Designing a minibinder against a Methylobacterium DUF1801 protein

The target was a DUF1801 domain-containing protein from Methylobacterium.

Target sequence: MRLRDLTPAETAAVEARRSEVREALSRIDAAWKPTAEAIAAAPFMDDFEARRGGLFGLCWGHPTHGHAFVTSTPIVHHGEGWAVTESGRLYILGGARPAAEERLDKVLSGRRGRGRPIVDFDAPVPEADADEAFKP

Starting minibinder: SIIKMIKKVAKFFKKAKGGRKFYRKARRLLRRVKRLSRSSENDSRAYRELGEIIYEYMEENPEQAEELESLFPHD

The predicted pose of the binder on its target:
Amino acid sequence: MRLRDLTPAETAAVEARRSEVREALSRIDAAWKPTAEAIAAAPFMDDFEARRGGLFGLCWGHPTHGHAFVTSTPIVHHGEGWAVTESGRLYILGGARPAAEERLDKVLSGRRGRGRPIVDFDAPVPEADADEAFKP
Amino acid sequence: SIIKMIKKVAKFFKKAKGGRKFYRKARRLLRRVKRLSRSSENDSRAYRELGEIIYEYMEENPEQAEELESLFPHD
């Protein structure tokens, strides 16, 4: 089955990251540059690990796979909070899996996600209304 | 479903080099998941925990990591 939907707070954090990525990419003048539509639709990957030049992690909004663990093709372009893979797909990046930081230095020239993962499965679900709270 | 994914990963570990410890971890997770209330939150926590088991296996058994990764969706 699939990962839970992002909470409103998590969604806001991802959209803030997407806006930062949109600004960063706007300064790039290259044929490979993702379109505005691709940036708006880009999947979000969190708690990720580097594998064989690509990424392996928890992914939301993947065009084909939805909410799932996803392994990407090798990264060909990257910056803070984003990566473009050989398949041409843009990923918006949250935080790397903590134990992966050294391996990611080889793939992403340092930590390309910022800080810890955005999605925290151990934190209480933020209360938007009482009827949205999970029971233990 | 998370249950199907755990079973699939456990089957991999049962036959894999260095898999005995991880088979036990996956089976323990499976039993716990079957006892818990079904909710998107509980399923997601189990999915995250399955991820930790997978990552640890790949660190200890890098030569077999590629085969394990092939069980998951690709870009």

All structures, and all judgments of whether a mutation helped or hurt binding, were computed rather than measured.

The first round introduced E41V, Y55D and E66Q into the binder and was predicted to diminish binding. E41 and E66 had formed salt bridges with the target's R4 and R52, while Y55, on helix 3, had lain against target E49, F56 and R97 and hydrogen-bonded to the backbone of D47. The variant could not be placed reliably, plausibly because two charge pairs and an aromatic ring vanished together. The starting design remained the current lead.

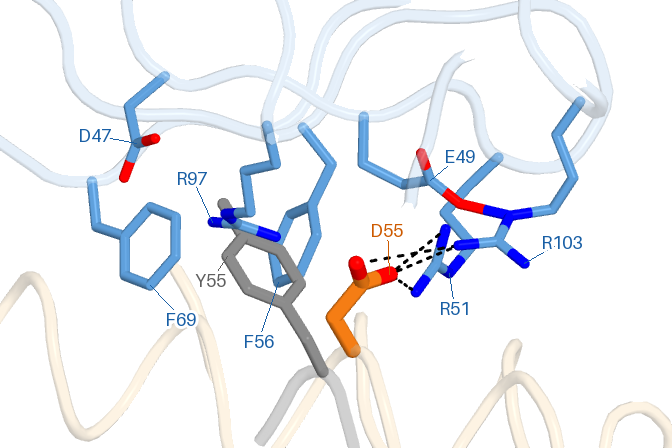
Y55D near target D47, E49, F56 and R97, with the old side chain gray, the new one orange and target residues blue. Only one of the repeated predictions is pictured each time, with dashes for its possible hydrogen bonds; the text counts only contacts that most of the models share.

With R48H, M58E and P73L, the modelled interface deteriorated and no dependable pose emerged. In the current lead, R48 paired with target D47, M58 rested on target R51 and F56, and P73, in the C-terminal tail, met target H65 and made a backbone hydrogen bond to target T71. A carboxylate seems a poor substitute for methionine beside an aromatic ring, though any of the three could have been responsible. None was kept.

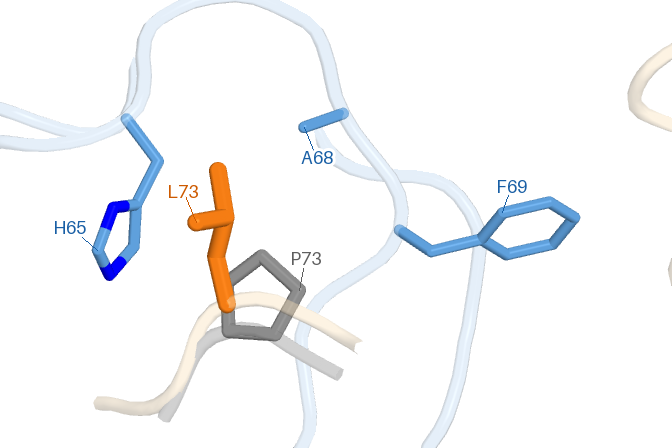
P73L with target H65, A68 and F69.

Round three combined S40P and D43K on helix 3, giving what was expected to be a stronger binder. D43 had lacked a steady partner, whereas K43 formed a salt bridge with target D5, suggesting that a positive charge suited this spot. S40 had leaned on target R4, while P40 only grazed D5, L6 and T7 of the same loop. The pose also shifted: binder S44 lost target R4 and F121, binder M5 reached target A68 and F69, and binder Y47 gained target L58. The double mutant became the current lead.

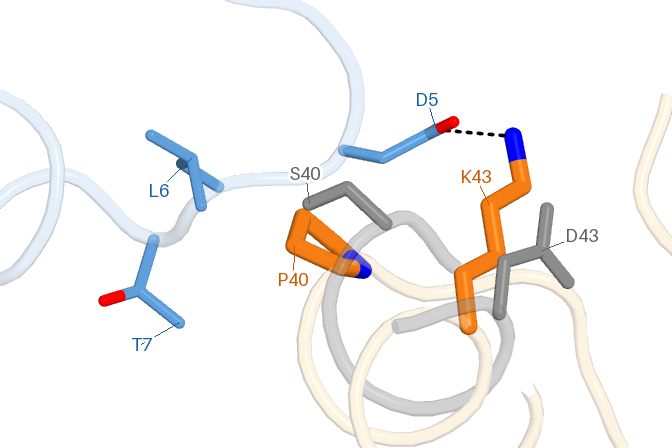
S40P and D43K beside target D5, L6 and T7, with the old binder superposed on the new pose.

Next came M5Y, L50Q and E69D, which were predicted to diminish binding and were dropped. M5 and L50 had both packed against the target's F69, but in the altered pose their replacements hardly reached it. On helix 4, binder E69 had contacted target R51 and F56, and the shorter aspartate instead engaged target R52 and T71. The new polar contacts apparently did not repay the loss of packing around the two aromatic rings.

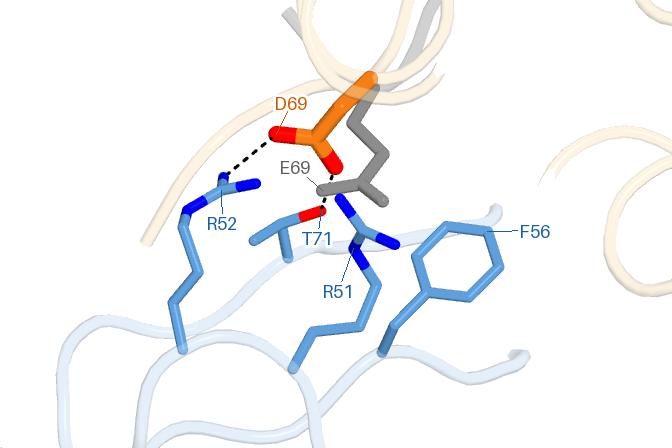
E69D among target R51, R52, F56 and T71.

The variant carrying K43R, R48Q and Y55H was expected to be a much weaker binder. It found no convincing placement and was set aside. Arginine preserved the charge that had faced target D5, but glutamine could not reproduce the salt bridge from R48 to target D46. Histidine also offered a smaller, more polar ring to target E49, F56 and R97, so the latter two mutations seemed the likelier causes.

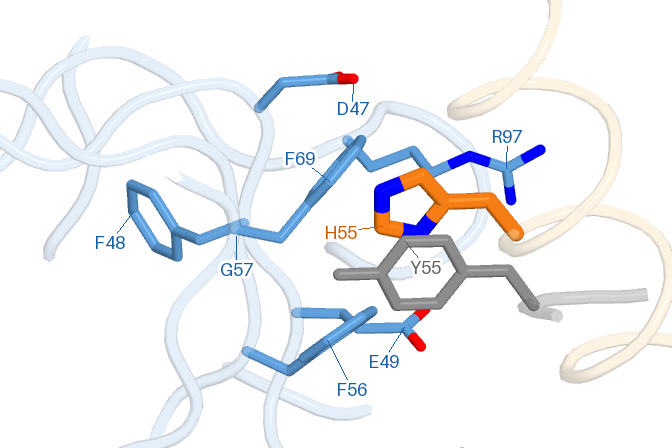
Y55H with target D47, E49, F56 and R97.

In round six, E41D, Y47V and E69R made the modelled interface deteriorate sharply, leaving the pose uncertain and the current lead in place. E41 had only brushed target T7, but Y47 had packed against target L58 and H67, which a short valine would struggle to reach. E69R, meanwhile, put a positive charge where glutamate had paired with target R51.

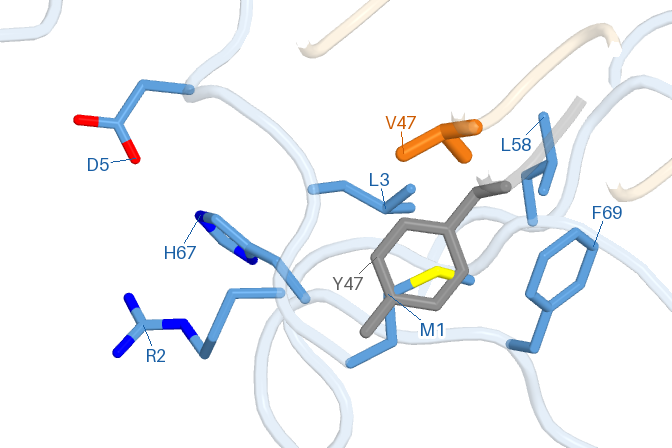
Y47V near target L58, H67 and F69.

Pairing K43F with Y47Q was predicted to diminish binding. Phenylalanine could not maintain the salt bridge to target D5, and glutamine lacked the broad ring that had covered target L58 and H67. With no trustworthy pose, it was unclear which loss mattered more, and both mutations were discarded.

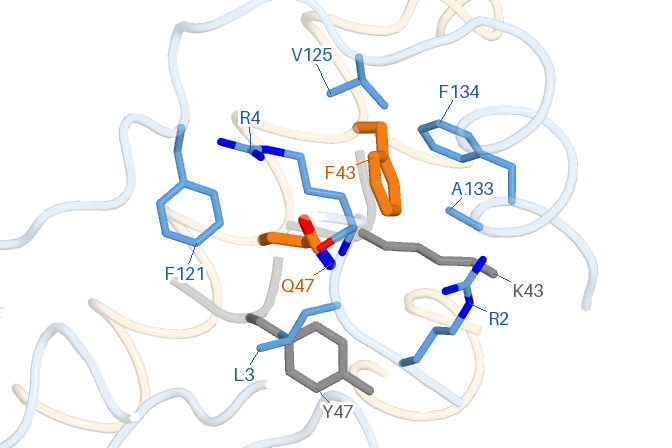
Y47Q and K43F with target R2, L3, R4 and F121.

Round eight brought G51N, Y55F and E59R, all on helix 3, and was predicted to boost binding greatly. G51 had scarcely met the target's F69, whereas N51 packed against it and hydrogen-bonded to the backbone of target D47. F55 gave up the tyrosine's hydrogen bonds to the target backbone at D47 and F56, but kept its packing and added target F48 and G57. One reading is that asparagine took over the polar job while the ring settled more snugly, although no variant separated the two effects. R59 lost the glutamate's salt bridge to target R103 without finding a steady partner, and binder R48 gained a bridge to target D47. All three mutations passed into the current lead.

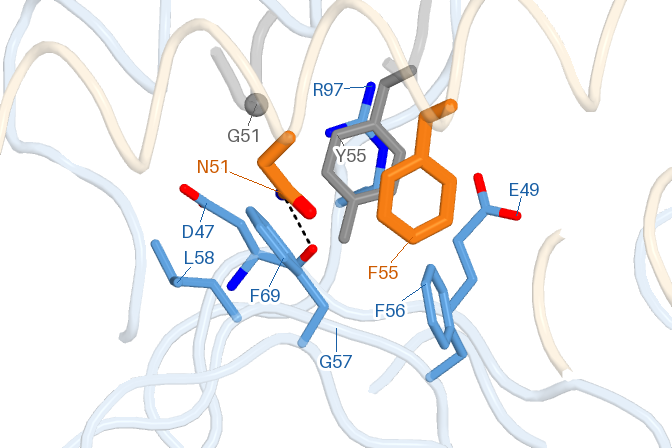
Y55F and G51N beside target D47, E49, F56, G57, F69 and R97.

A much weaker binder was expected from R48Q, R59K and F72L, which were not retained. R48 had been bridging the target's E10, D46 and D47, and F72 had lain against target F56 and F69. The variant had no reliable pose, but since R59 had made no lasting contact, the lost charge at 48 and the lost ring at 72 were the natural suspects.

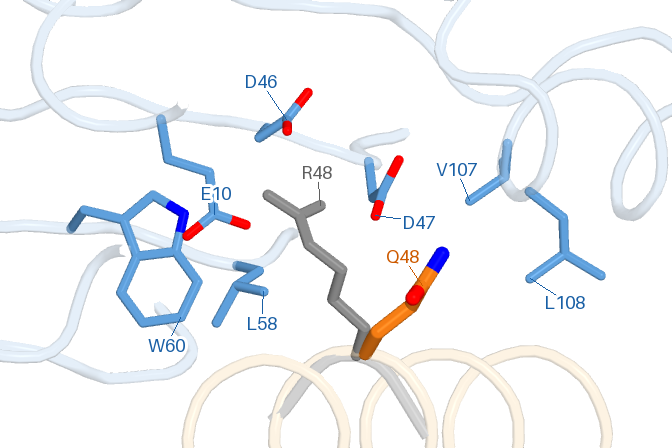
R48Q overlaid on the earlier pose, near target E10, D46, D47 and W60.

When M5S, E66Y and E69R were tried, the modelled interface deteriorated severely, and the current lead stood. The two helix 4 glutamates had formed salt bridges with the target's R51 and R52, so neutralizing one and reversing the other probably turned attraction into repulsion. Serine also removed most of the side chain that had touched target A68 and F69. No clear binding mode remained.

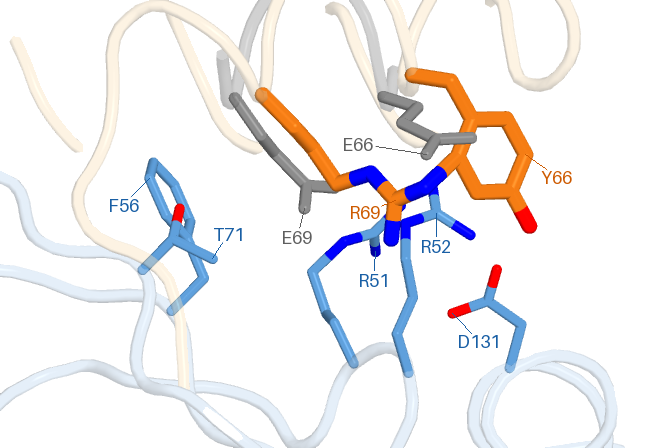
E69R and E66Y placed on the earlier pose, with target R51, R52 and F56.

Round eleven, A65E with D75R, was predicted to diminish binding substantially and was not carried forward. A65 had made only glancing contact with target R51, while the terminal D75 had hydrogen-bonded to target Y91 and, backbone to backbone, to target T71. An arginine there might be repelled by the target's nearby R89, but the variant gave no firm pose in which to check this.

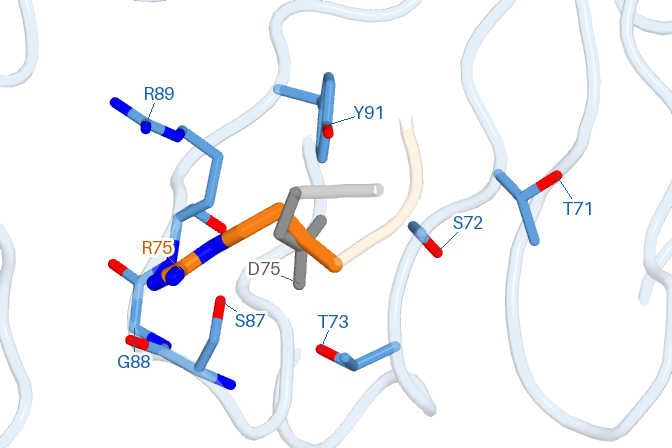
D75R superposed on the earlier pose, beside target T71, R89 and Y91.

E69V and F72I together yielded what was expected to be a far weaker binder, and the current lead was unchanged. Both original residues had packed against target F56, with E69 also pairing with target R51 and R52, and F72 touching target F69. The branched aliphatic replacements supplied neither charge nor a flat ring, which may explain why the variant could not be positioned with confidence.

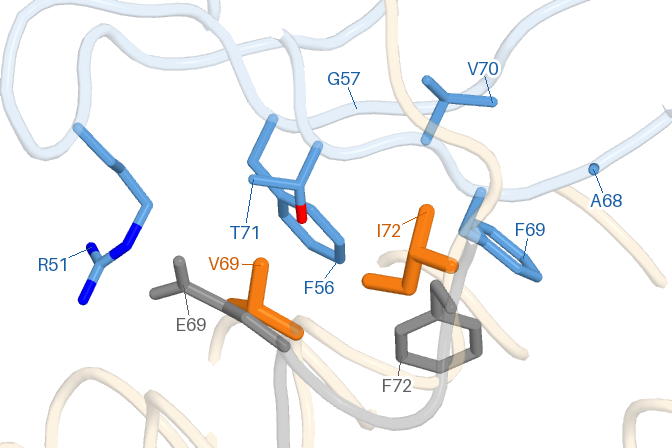
E69V and F72I laid onto the earlier pose, with target R51, F56 and F69.

The next pair, F55M and E66R, caused the modelled interface to deteriorate greatly and was rejected. M55 still touched target E49, F56 and R97 but no longer F48 or G57. R66 sat close to the target's R52, replacing a salt bridge with like charges. As the pose shifted, binder K43 and Y47 lost packing against target D5 and W60 respectively, and binder S44 lost a hydrogen bond to target E10.

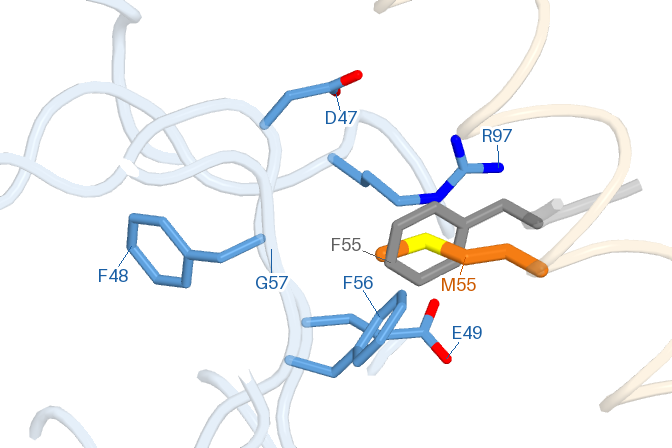
F55M among target F48, E49, F56, G57 and R97.

Combining P40D, Y47V and E66D was predicted to diminish binding steeply, so none was adopted. Y47 had by then spanned target L58, W60, H67 and F69, a surface valine was unlikely to cover. Aspartate at 40 might also have been unwelcome near target D5, and at 66 it shortened the reach toward target R52. The pose was too uncertain to distinguish these possibilities.

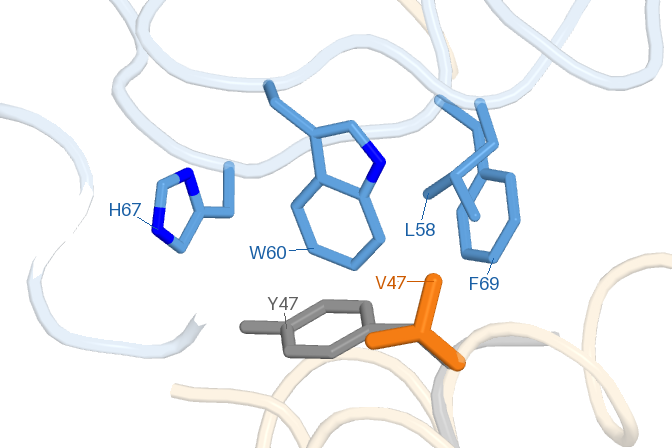
Y47V overlaid on the earlier pose, with target L58, W60, H67 and F69.

With K43D, E69A and P73A, the design was expected to be a much weaker binder, and the current lead held. Position 43 again presented an acid to target D5, alanine at 69 could not pair with target R51 and R52, and the proline ring that had met target H65 was gone. Disturbing three sites at once plausibly accounted for the lack of a settled pose.

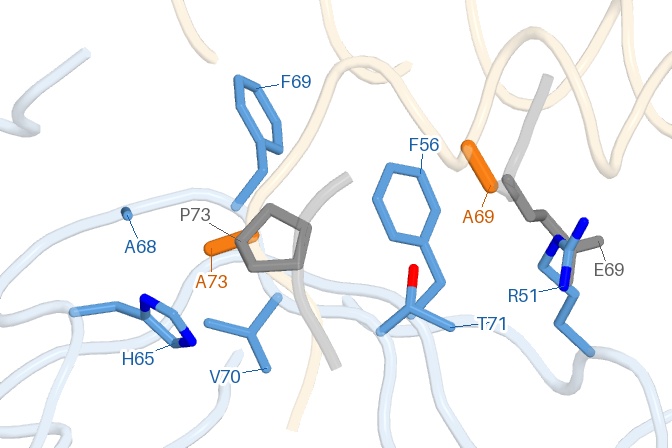
P73A and E69A near target R51, F56, H65 and T71.

In round sixteen, K4R, V9T and E41Y were introduced, and the modelled interface improved. Binder positions 4 and 9, on helix 1, had no persistent target contact before or after, and Y41 packed against target T7 just as glutamate had. The contacts did not explain the gain. All three mutations were kept.

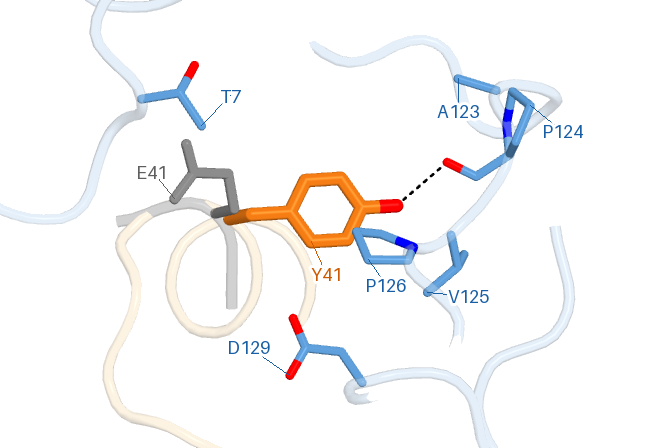
E41Y beside target T7, P124, V125 and P126, with the old binder superposed on the new pose.

That design was the best overall and was expected to be a far stronger binder than the start. It carried K4R, V9T, S40P, E41Y, D43K, G51N, Y55F and E59R, and its interface was predicted with confidence.

Final sequence: SIIRMIKKTAKFFKKAKGGRKFYRKARRLLRRVKRLSRSPYNKSRAYRELNEIIFEYMRENPEQAEELESLFPHD

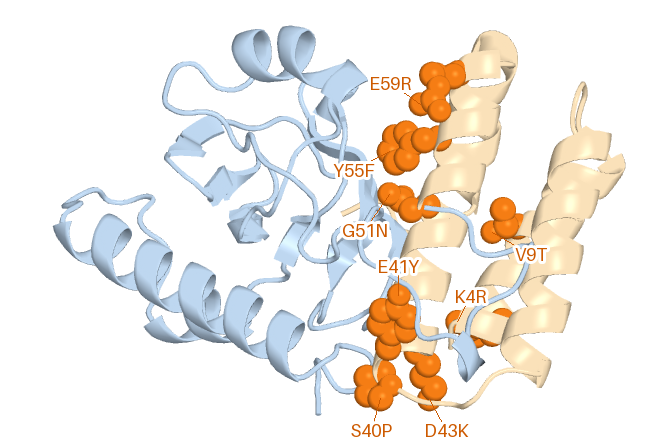
The final complex, with the target pale blue, the binder pale orange and side chains that differ from the start as orange spheres.

Because mutations always came in groups, the lessons for single positions are inferences. The predictions favored a nonpolar cover over the target's F56 and F69, supplied by binder M5, L50, I54, F55, M58 and F72, with binder Y47 lying across target L58, W60 and H67. Phenylalanine at 55 did well alongside an asparagine at 51 that could bond to the target backbone. Around this core they favored complementary charges on the binder: K43 for target D5, R48 for the acidic patch around target E10 and D46, and glutamates at 66 and 69 for target R51 and R52. In the tail, they favored keeping P73 and D75, whose backbones bonded to target T71, with the aspartate also meeting target R89 and Y91. The changes to avoid, by these predictions, were giving up the six-membered aromatic rings at binder positions 47, 55 and 72, making the nonpolar cover more polar, and removing or reversing those paired charges.